# Fitting an Antibody Fv to Ribosomal Protein uS15

An arginine sits in a loop between helices of small ribosomal subunit protein uS15. This loop and the flanking helical surfaces formed the target site for a series of antibody Fv mutants. None was made or assayed, so every structure and binding effect described here is a prediction.

Target sequence: MYLTSEKKEEIFSKHGKGKNDTGSAEGQIALFTHRIAHLSEHLKTNRKDYNTERSLVMLVGKRRSLLDYLMKKDIIRYRAIVKELGLRK

Starting Fv: VH: QVQLVQSGAEVKKPGASVKVSCKASGYTFTDYYINWVRQAPGQGLEWMGDILVLVSIKQYDKKFQGRVTMTRDTSISTAYMELSRLRSDDTAVYYCARKLVGGPNETGFDVWGQGTTVTVSS VL: DIQMTQSPSFLSASVGDRVTITCRASQGINNRLAWYQQKPEKAPKRLIYAASTLQSGVPSRFSGSGSGTEFTLTISSLQPEDFATYYCQQDYSSTSTFGQGTKLEIK

Predicted structure:
Amino acid sequence: MYLTSEKKEEIFSKHGKGKNDTGSAEGQIALFTHRIAHLSEHLKTNRKDYNTERSLVMLVGKRRSLLDYLMKKDIIRYRAIVKELGLRK
Amino acid sequence: QVQLVQSGAEVKKPGASVKVSCKASGYTFTDYYINWVRQAPGQGLEWMGDILVLVSIKQYDKKFQGRVTMTRDTSISTAYMELSRLRSDDTAVYYCARKLVGGPNETGFDVWGQGTTVTVSS
Amino acid sequence: DIQMTQSPSFLSASVGDRVTITCRASQGINNRLAWYQQKPEKAPKRLIYAASTLQSGVPSRFSGSGSGTEFTLTISSLQPEDFATYYCQQDYSSTSTFGQGTKLEIK
Repeated sequence: MYLTSEKKEEIFSKHGKGKNDTGSAEGQIALFTHRIAHLSEHLKTNRKDYNTERSLVMLVGKRRSLLDYLMKKDIIRYRAIVKELGLRK
Repeated sequence: QVQLVQSGAEVKKPGASVKVSCKASGYTFTDYYINWVRQAPGQGLEWMGDILVLVSIKQYDKKFQGRVTMTRDTSISTAYMELSRLRSDDTAVYYCARKLVGGPNETGFDVWGQGTTVTVSS
Repeated sequence: DIQMTQSPSFLSASVGDRVTITCRASQGINNRLAWYQQKPEKAPKRLIYAASTLQSGVPSRFSGSGSGTEFTLTISSLQPEDFATYYCQQDYSSTSTFGQGTKLEIK
């Protein structure tokens, strides 16, 4: 388990509107970004782990969908989270 | 129609560098690895390395470690391979080829670029 | 590194012949093997993946078999367009390797 309740709480506290704001787009984008980074590190030493490869592709797709949603709903919030998390590609 | 289109032929002197581009079209570029394979005249295929396009994770064969750099630009669906400190035995055709990420039975490369001839001579 | 050894390196055959090319891995690679056809001045074309799965659009006269360390590409009835060089490839390890190739020529 690479995500604990404490780590999830920390992420949503930092990027959401509070530690109980698990439904916000920014909080979910941050959570997926953390998971993506973790799986990416795993793949550097475990290149033939197809389950991890599939999970990575799915998480990036989910994050893209949330980013697209936020961009349509509130461009200012979108630009803020993209800058905060360093999402430039 | 899925395709990989590579940059044109290059003539280089020993000690120089070459950068070959590979532009993808007709598919979602970030769903694949891009692999680089070379073939010296009259010789077989030699795998050089790959890049996981989605997150830019690279693996190089140890023969090329320290001389090769693989990159990509997802905004233009293009992968690059740069080989430095060229020698005459780097003369070859260089291919890019794709491999699906997370395919449980996927092996090898289903689509290849047309190849880029690199000639290293004094 | 996993070494891939093809046999024979050169094969002369007639149209209509049944042709067999063998690829041996230096260690077990499960079914992580692909077969390619390459014609002069062309990129390789994948024929078989996962040792035995025929690539879409490849004629059914091509088949692959084997697992572990021994693999075979078979052409059941050779056609004029099948004269080419054939390569096997493992992608079991993090670094991929190819066999040295088998050149198939018309007798």

Numbering runs sequentially along each chain and follows no antibody convention. Initially, the target's loop arginine, Arg47, formed a salt bridge with heavy-chain Asp50. Heavy-chain CDR-H2 lay against the helices, CDR-H3 met target Glu53, and light-chain Arg32 engaged target Tyr50. Each mutant was compared with the parent, the best design up to that point, and only improvements were carried forward.

## 1. Heavy-chain V101K

V101K was predicted to diminish binding. In CDR-H3, Val101 had rested against target Glu53, whereas the lysine could not be placed reliably. A nearby opposite charge was apparently no substitute for the fit of a compact side chain.

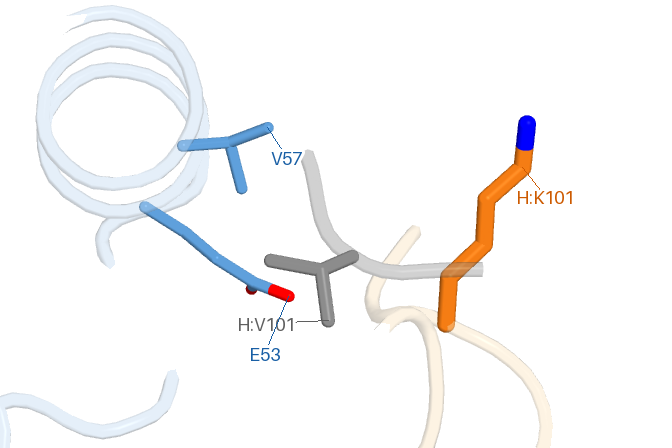
Heavy-chain V101K, with the old side chain in gray, the new one in orange, and target Glu53 and Val57 in blue. Here and below, any dashes link polar atoms that lie close in one sampled model; the description keeps to bonds found in a majority of the models.

## 2. Heavy-chain Y33H

The Y33H mutant was expected to be a stronger binder and became the parent. Histidine preserved this CDR-H1 position's hydrogen bond to target Glu53 without tyrosine's packing, so a smaller ring may suffice. Meanwhile, target Arg47 exchanged contact with light-chain Ser94 for contact with heavy-chain Ile57.

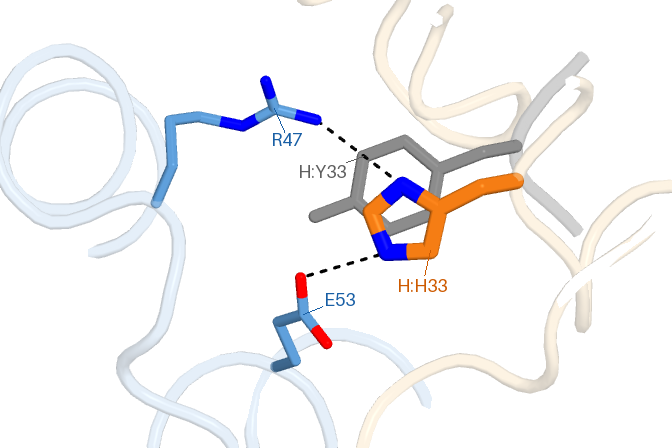
Heavy-chain Y33H with target Arg47 and Glu53.

## 3. Heavy-chain I57L

I57L left predicted binding about the same, and the parent stayed. Both isomers lay against target Lys44 and Arg47 from CDR-H2, but leucine met Leu43 in place of Ser40, apparently an even trade.

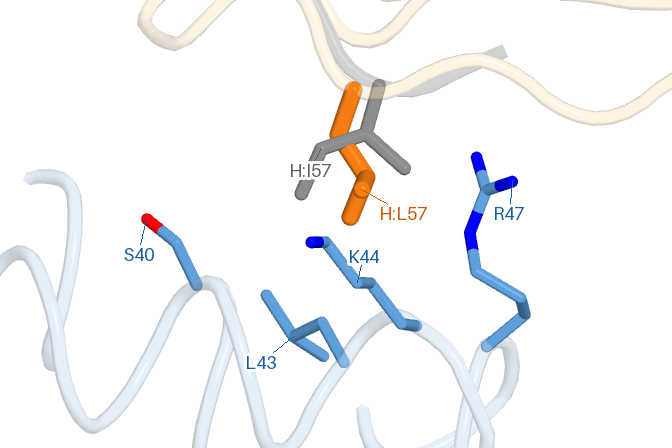
Heavy-chain I57L with target Ser40, Leu43, Lys44 and Arg47.

## 4. Heavy-chain G103N

With G103N, the modelled interface improved, and the mutation was kept. Glycine in CDR-H3 had only grazed target Tyr50, while asparagine grazed both Tyr50 and Arg54. Such faint contacts do not explain the gain, although replacing a flexible glycine can steady a loop.

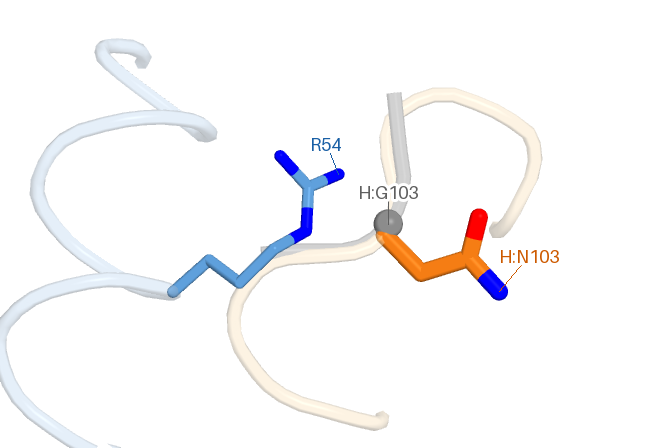
Heavy-chain G103N with target Arg54.

## 5. Light-chain R32Y

R32Y made no appreciable difference to predicted binding and was set aside. The CDR-L1 arginine had hydrogen-bonded to target Tyr50, which the new tyrosine merely brushed. A salt bridge gained between light-chain Asp91 and target Lys48 may have offset the loss.

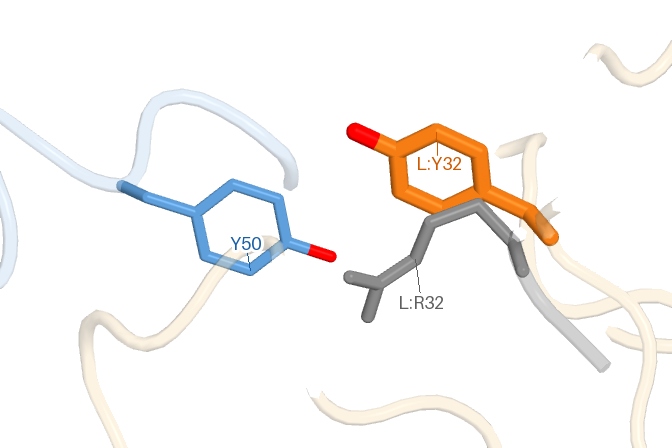
Light-chain R32Y with target Tyr50.

## 6. Heavy-chain L54F

The L54F mutant was predicted to bind more weakly. Leucine in CDR-H2 had covered a hydrophobic patch of target Leu56, Val57 and Val60, but phenylalanine lost Val60. Its flat, rigid ring probably followed the helical surface less well.

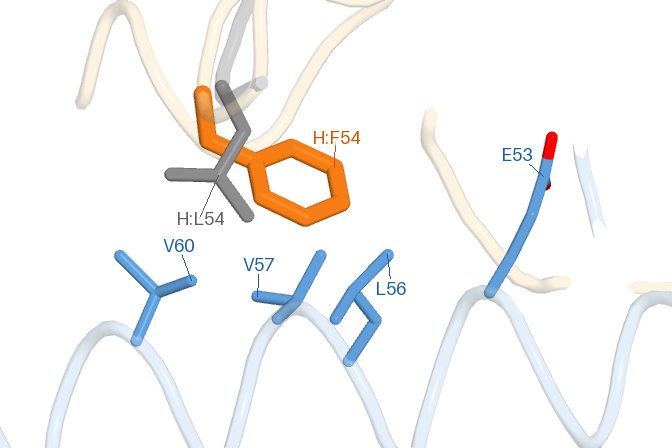
Heavy-chain L54F with target Glu53, Leu56, Val57 and Val60.

## 7. Heavy-chain V101P

V101P made the Fv far less likely to bind, by the model. The parent's valine nestled against target Glu53 and Val57, while proline's position was uncertain. Proline restricts the backbone and lacks an amide hydrogen, so it may have distorted CDR-H3.

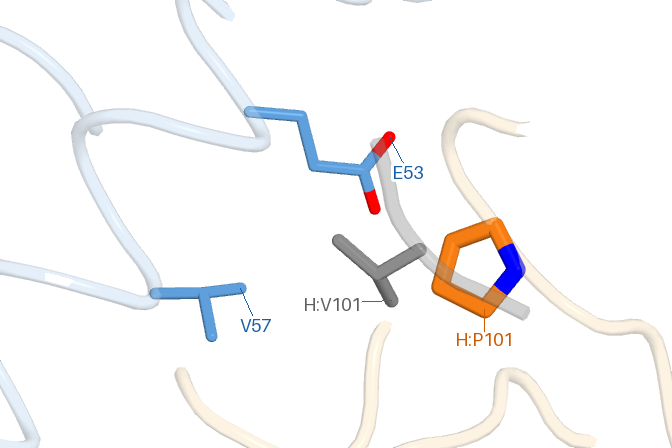
Heavy-chain V101P with target Glu53 and Val57.

## 8. Heavy-chain V101Y

The modelled interface deteriorated sharply with V101Y. Tyrosine retained valine's contacts with target Glu53 and Val57, and heavy-chain His33 gained a hydrogen bond to target Arg47, so the contacts leave the decline unexplained. Taken with lysine and proline, the result suggested a need for a compact side chain on an ordinary backbone.

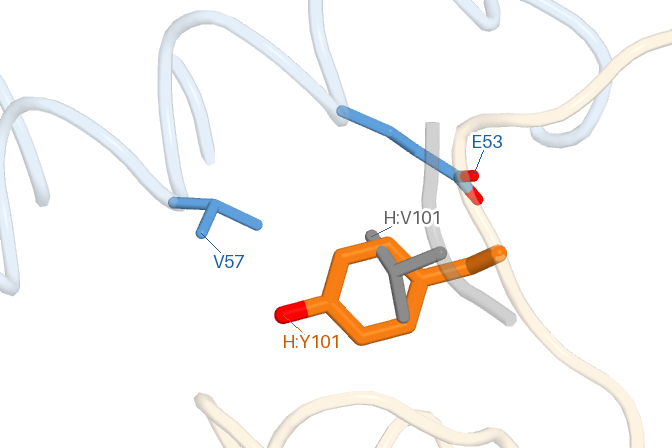
Heavy-chain V101Y with target Glu53 and Val57.

## 9. Light-chain D91T

D91T was expected to give a weaker binder. This CDR-L3 position kept its backbone hydrogen bond to target Lys48 but lost a negative charge that probably suited the lysine. Elsewhere, heavy-chain Ile57 gained contact with target Leu43, while heavy-chain Val101 parted from target Val57. Hydrogen bonds from heavy-chain Gln59 to target Arg47 and from light-chain Arg32 to target Tyr50 also disappeared.

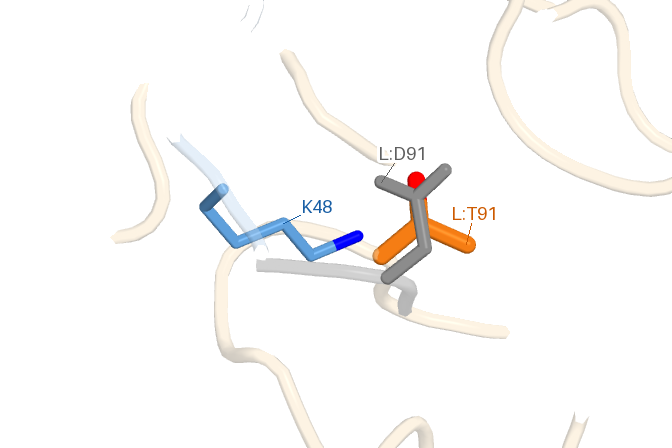
Light-chain D91T with target Lys48.

## 10. Heavy-chain V55T

V55T was predicted to diminish binding greatly. Valine in CDR-H2 had leaned on target Leu56, whereas threonine met Ser40 instead. Because the two are nearly the same size, the likely cost was swapping a methyl group for a hydroxyl beside a hydrophobic surface.

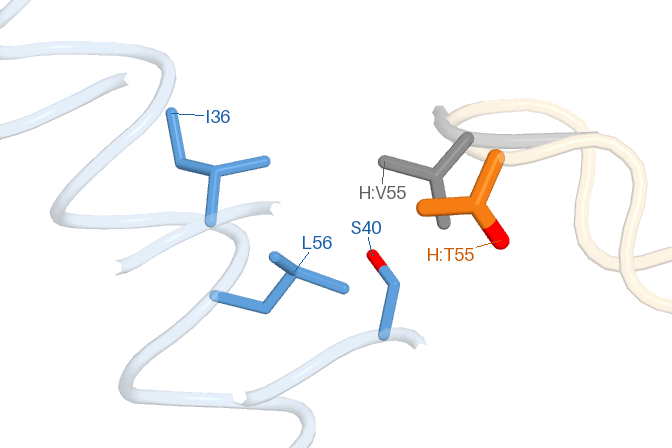
Heavy-chain V55T with target Ile36, Ser40 and Leu56.

## 11. Light-chain Y92Q

By the model, the Y92Q mutant was about as likely to bind as the parent, which was retained. Either CDR-L3 side chain only skimmed target Lys48, suggesting a peripheral position. A new contact between light-chain Ser94 and target Arg47 brought no evident benefit.

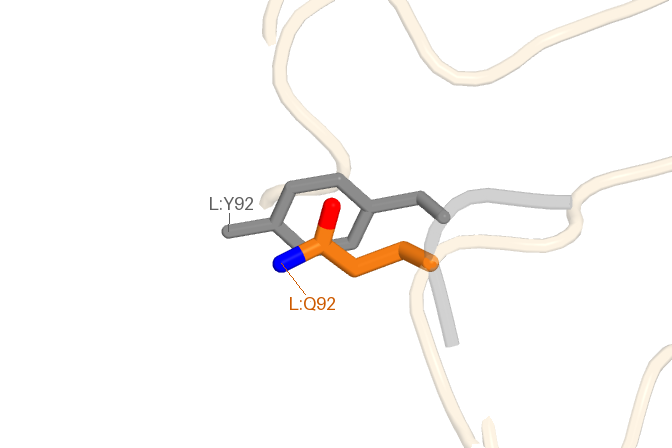
Light-chain Y92Q, with no target residue near enough to be drawn.

## 12. Heavy-chain V55Y

Much weaker binding was predicted for V55Y. Valine's contact with target Leu56 gave way to a tyrosine with no dependable placement. Alongside threonine, this implied that the position tolerated neither polarity nor, probably, added bulk.

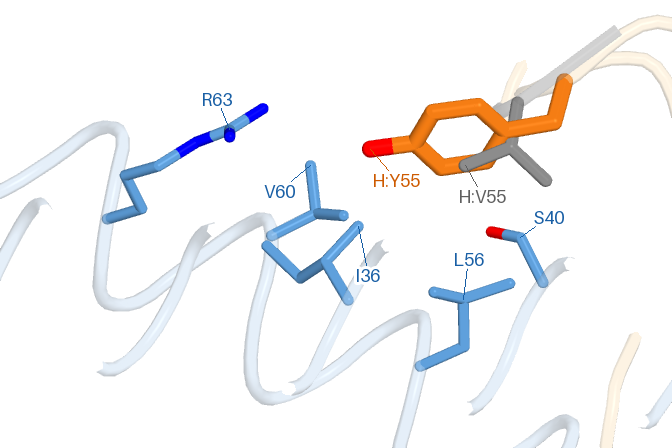
Heavy-chain V55Y with target Ile36, Ser40, Leu56, Val60 and Arg63.

## 13. Heavy-chain I57L and light-chain S96D

Together, heavy-chain I57L and light-chain S96D were predicted to boost binding, and both entered the parent. Leucine again traded target Ser40 for Leu43. In CDR-L3, serine had lacked a steady target partner, whereas aspartate formed a salt bridge with target Lys48. Heavy-chain Leu54 lost contact with target Leu56, and heavy-chain Gln59 lost its hydrogen bond to target Arg47. Since I57L alone had been neutral, albeit in an earlier parent, the new charge pair was the likelier source of the gain.

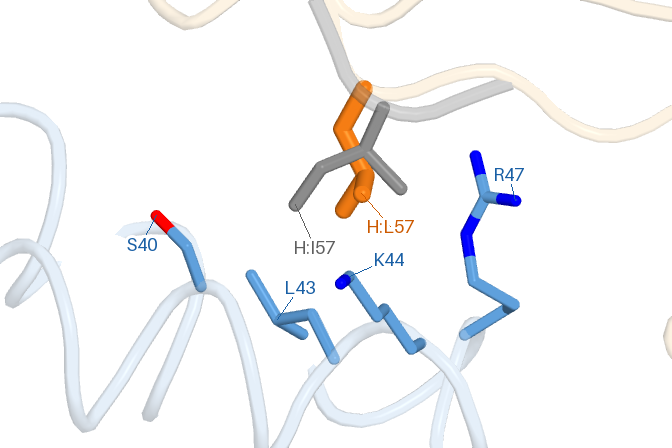
Heavy-chain I57L with target Ser40, Leu43, Lys44 and Arg47.

## 14. Heavy-chain L57W and P104L

The mutant carrying L57W and P104L was expected to be a far weaker binder. Heavy-chain Leu57 had contacted target Leu43, Lys44 and Arg47, and Pro104 in CDR-H3 had rested on target Tyr50. Neither replacement could be positioned with confidence. Tryptophan may have been too large, but the two effects could not be separated.

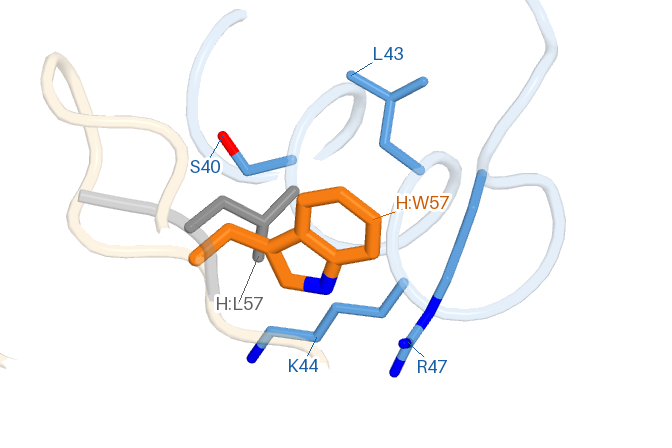
Heavy-chain L57W with target Ser40, Leu43, Lys44 and Arg47.

## 15. Heavy-chain K58T

Predicted binding held level with K58T, which was not adopted. Lysine and threonine in CDR-H2 both made a backbone hydrogen bond to target Arg47, which may explain why the side chain mattered little.

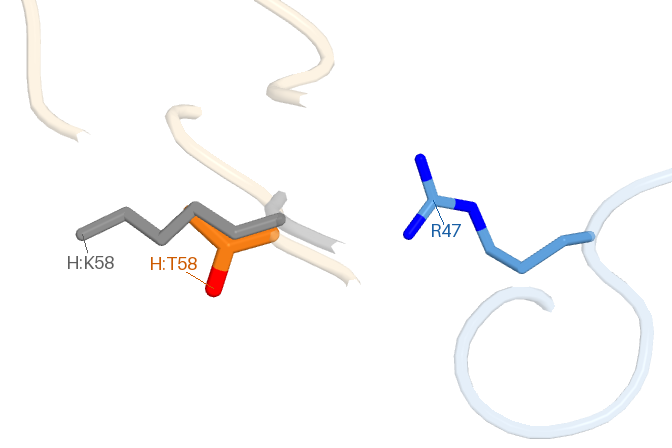
Heavy-chain K58T with target Arg47.

## 16. Heavy-chain P104E

The P104E mutant was predicted to bind about as tightly as the parent, so proline stayed. Glutamate preserved the packing against target Tyr50 and added a salt bridge to target Arg54, but heavy-chain Lys58 lost its backbone hydrogen bond to target Arg47. That loss, or the cost of stripping water from the charges, may have cancelled any benefit.

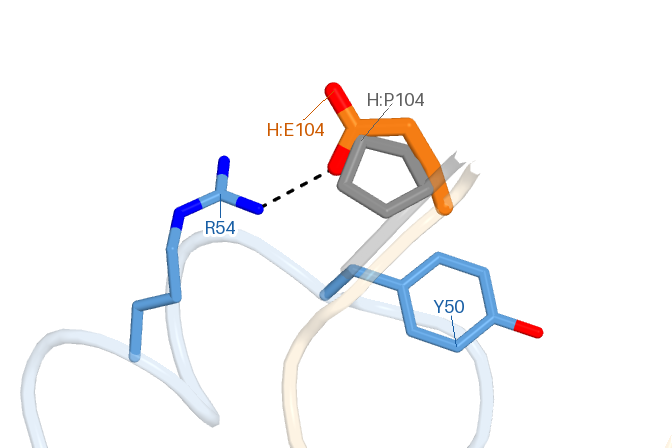
Heavy-chain P104E with target Tyr50 and Arg54.

## 17. Light-chain S93Y

S93Y left the modelled interface about as favorable as before and was dropped. Serine's glancing contact from CDR-L3 to target Lys48 became a backbone hydrogen bond. The one between heavy-chain Lys58 and target Arg47 was lost, plausibly balancing the gain.

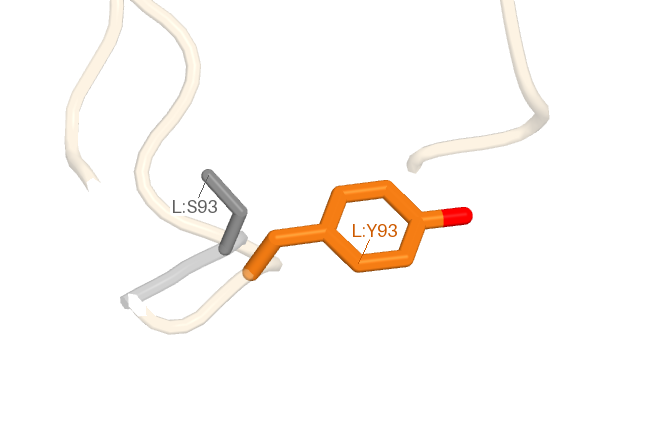
Light-chain S93Y, with no target residue near enough to be drawn.

## 18. Heavy-chain Q59W

The Q59W mutant was predicted to bind more tightly and became the parent. Glutamine in CDR-H2 had simply rested against target Arg47. Tryptophan lay against both Leu43 and Arg47 and hydrogen-bonded to the target backbone at Leu43 and Lys44. Its broad ring and polar nitrogen probably suited this junction of helix and loop.

Target Arg47 also gained a hydrogen bond with heavy-chain Asn35 and packing with heavy-chain Trp47 and Asp50, while losing its contacts with heavy-chain Leu57 and Lys58. The arginine appeared to have settled into a more enclosed pocket.

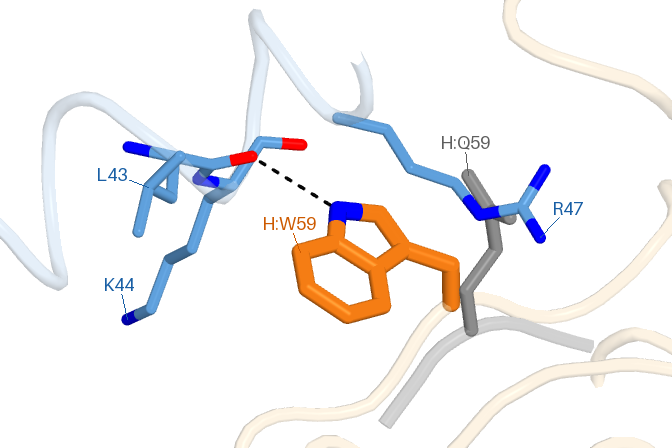
Heavy-chain Q59W with target Leu43, Lys44 and Arg47.

## What uS15 wants from a binder

The best design combined heavy-chain Y33H, I57L, Q59W and G103N with light-chain S96D. Its interface was modelled with confidence, and it was expected to be a far stronger binder than the starting Fv.

Final Fv: VH: QVQLVQSGAEVKKPGASVKVSCKASGYTFTDYHINWVRQAPGQGLEWMGDILVLVSLKWYDKKFQGRVTMTRDTSISTAYMELSRLRSDDTAVYYCARKLVGNPNETGFDVWGQGTTVTVSS VL: DIQMTQSPSFLSASVGDRVTITCRASQGINNRLAWYQQKPEKAPKRLIYAASTLQSGVPSRFSGSGSGTEFTLTISSLQPEDFATYYCQQDYSSTDTFGQGTKLEIK

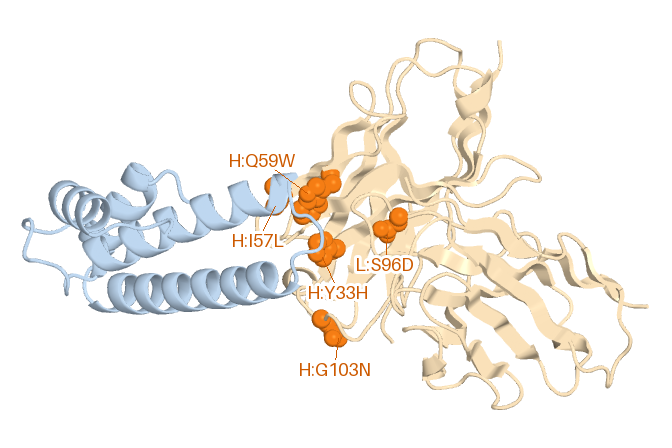
The final complex, with the target in pale blue, the binder in pale orange, and side chains that differ from the start as orange spheres.

At the target's basic loop, the predictions favored acidic and aromatic partners. Heavy-chain Asp50 and light-chain Asp96 paired with target Arg47, while heavy-chain Trp47 and Trp59 lay against it. Light-chain Asp96 also paired with target Lys48, near which aspartate was preferred to threonine at light-chain position 91.

Along the helices, they favored aliphatic side chains of modest size: heavy-chain Leu54, Val55 and Val101, with leucine or isoleucine at position 57. Histidine was preferred at heavy-chain position 33, facing target Glu53, and asparagine at heavy-chain position 103.

The predictions argued against aromatic rings at heavy-chain positions 54, 55 and 101, a hydroxyl at 55, and lysine or proline at 101. Heavy-chain positions 58 and 104 and light-chain positions 32, 92 and 93 each tolerated a substitution without benefit, even where a new salt bridge or hydrogen bond appeared.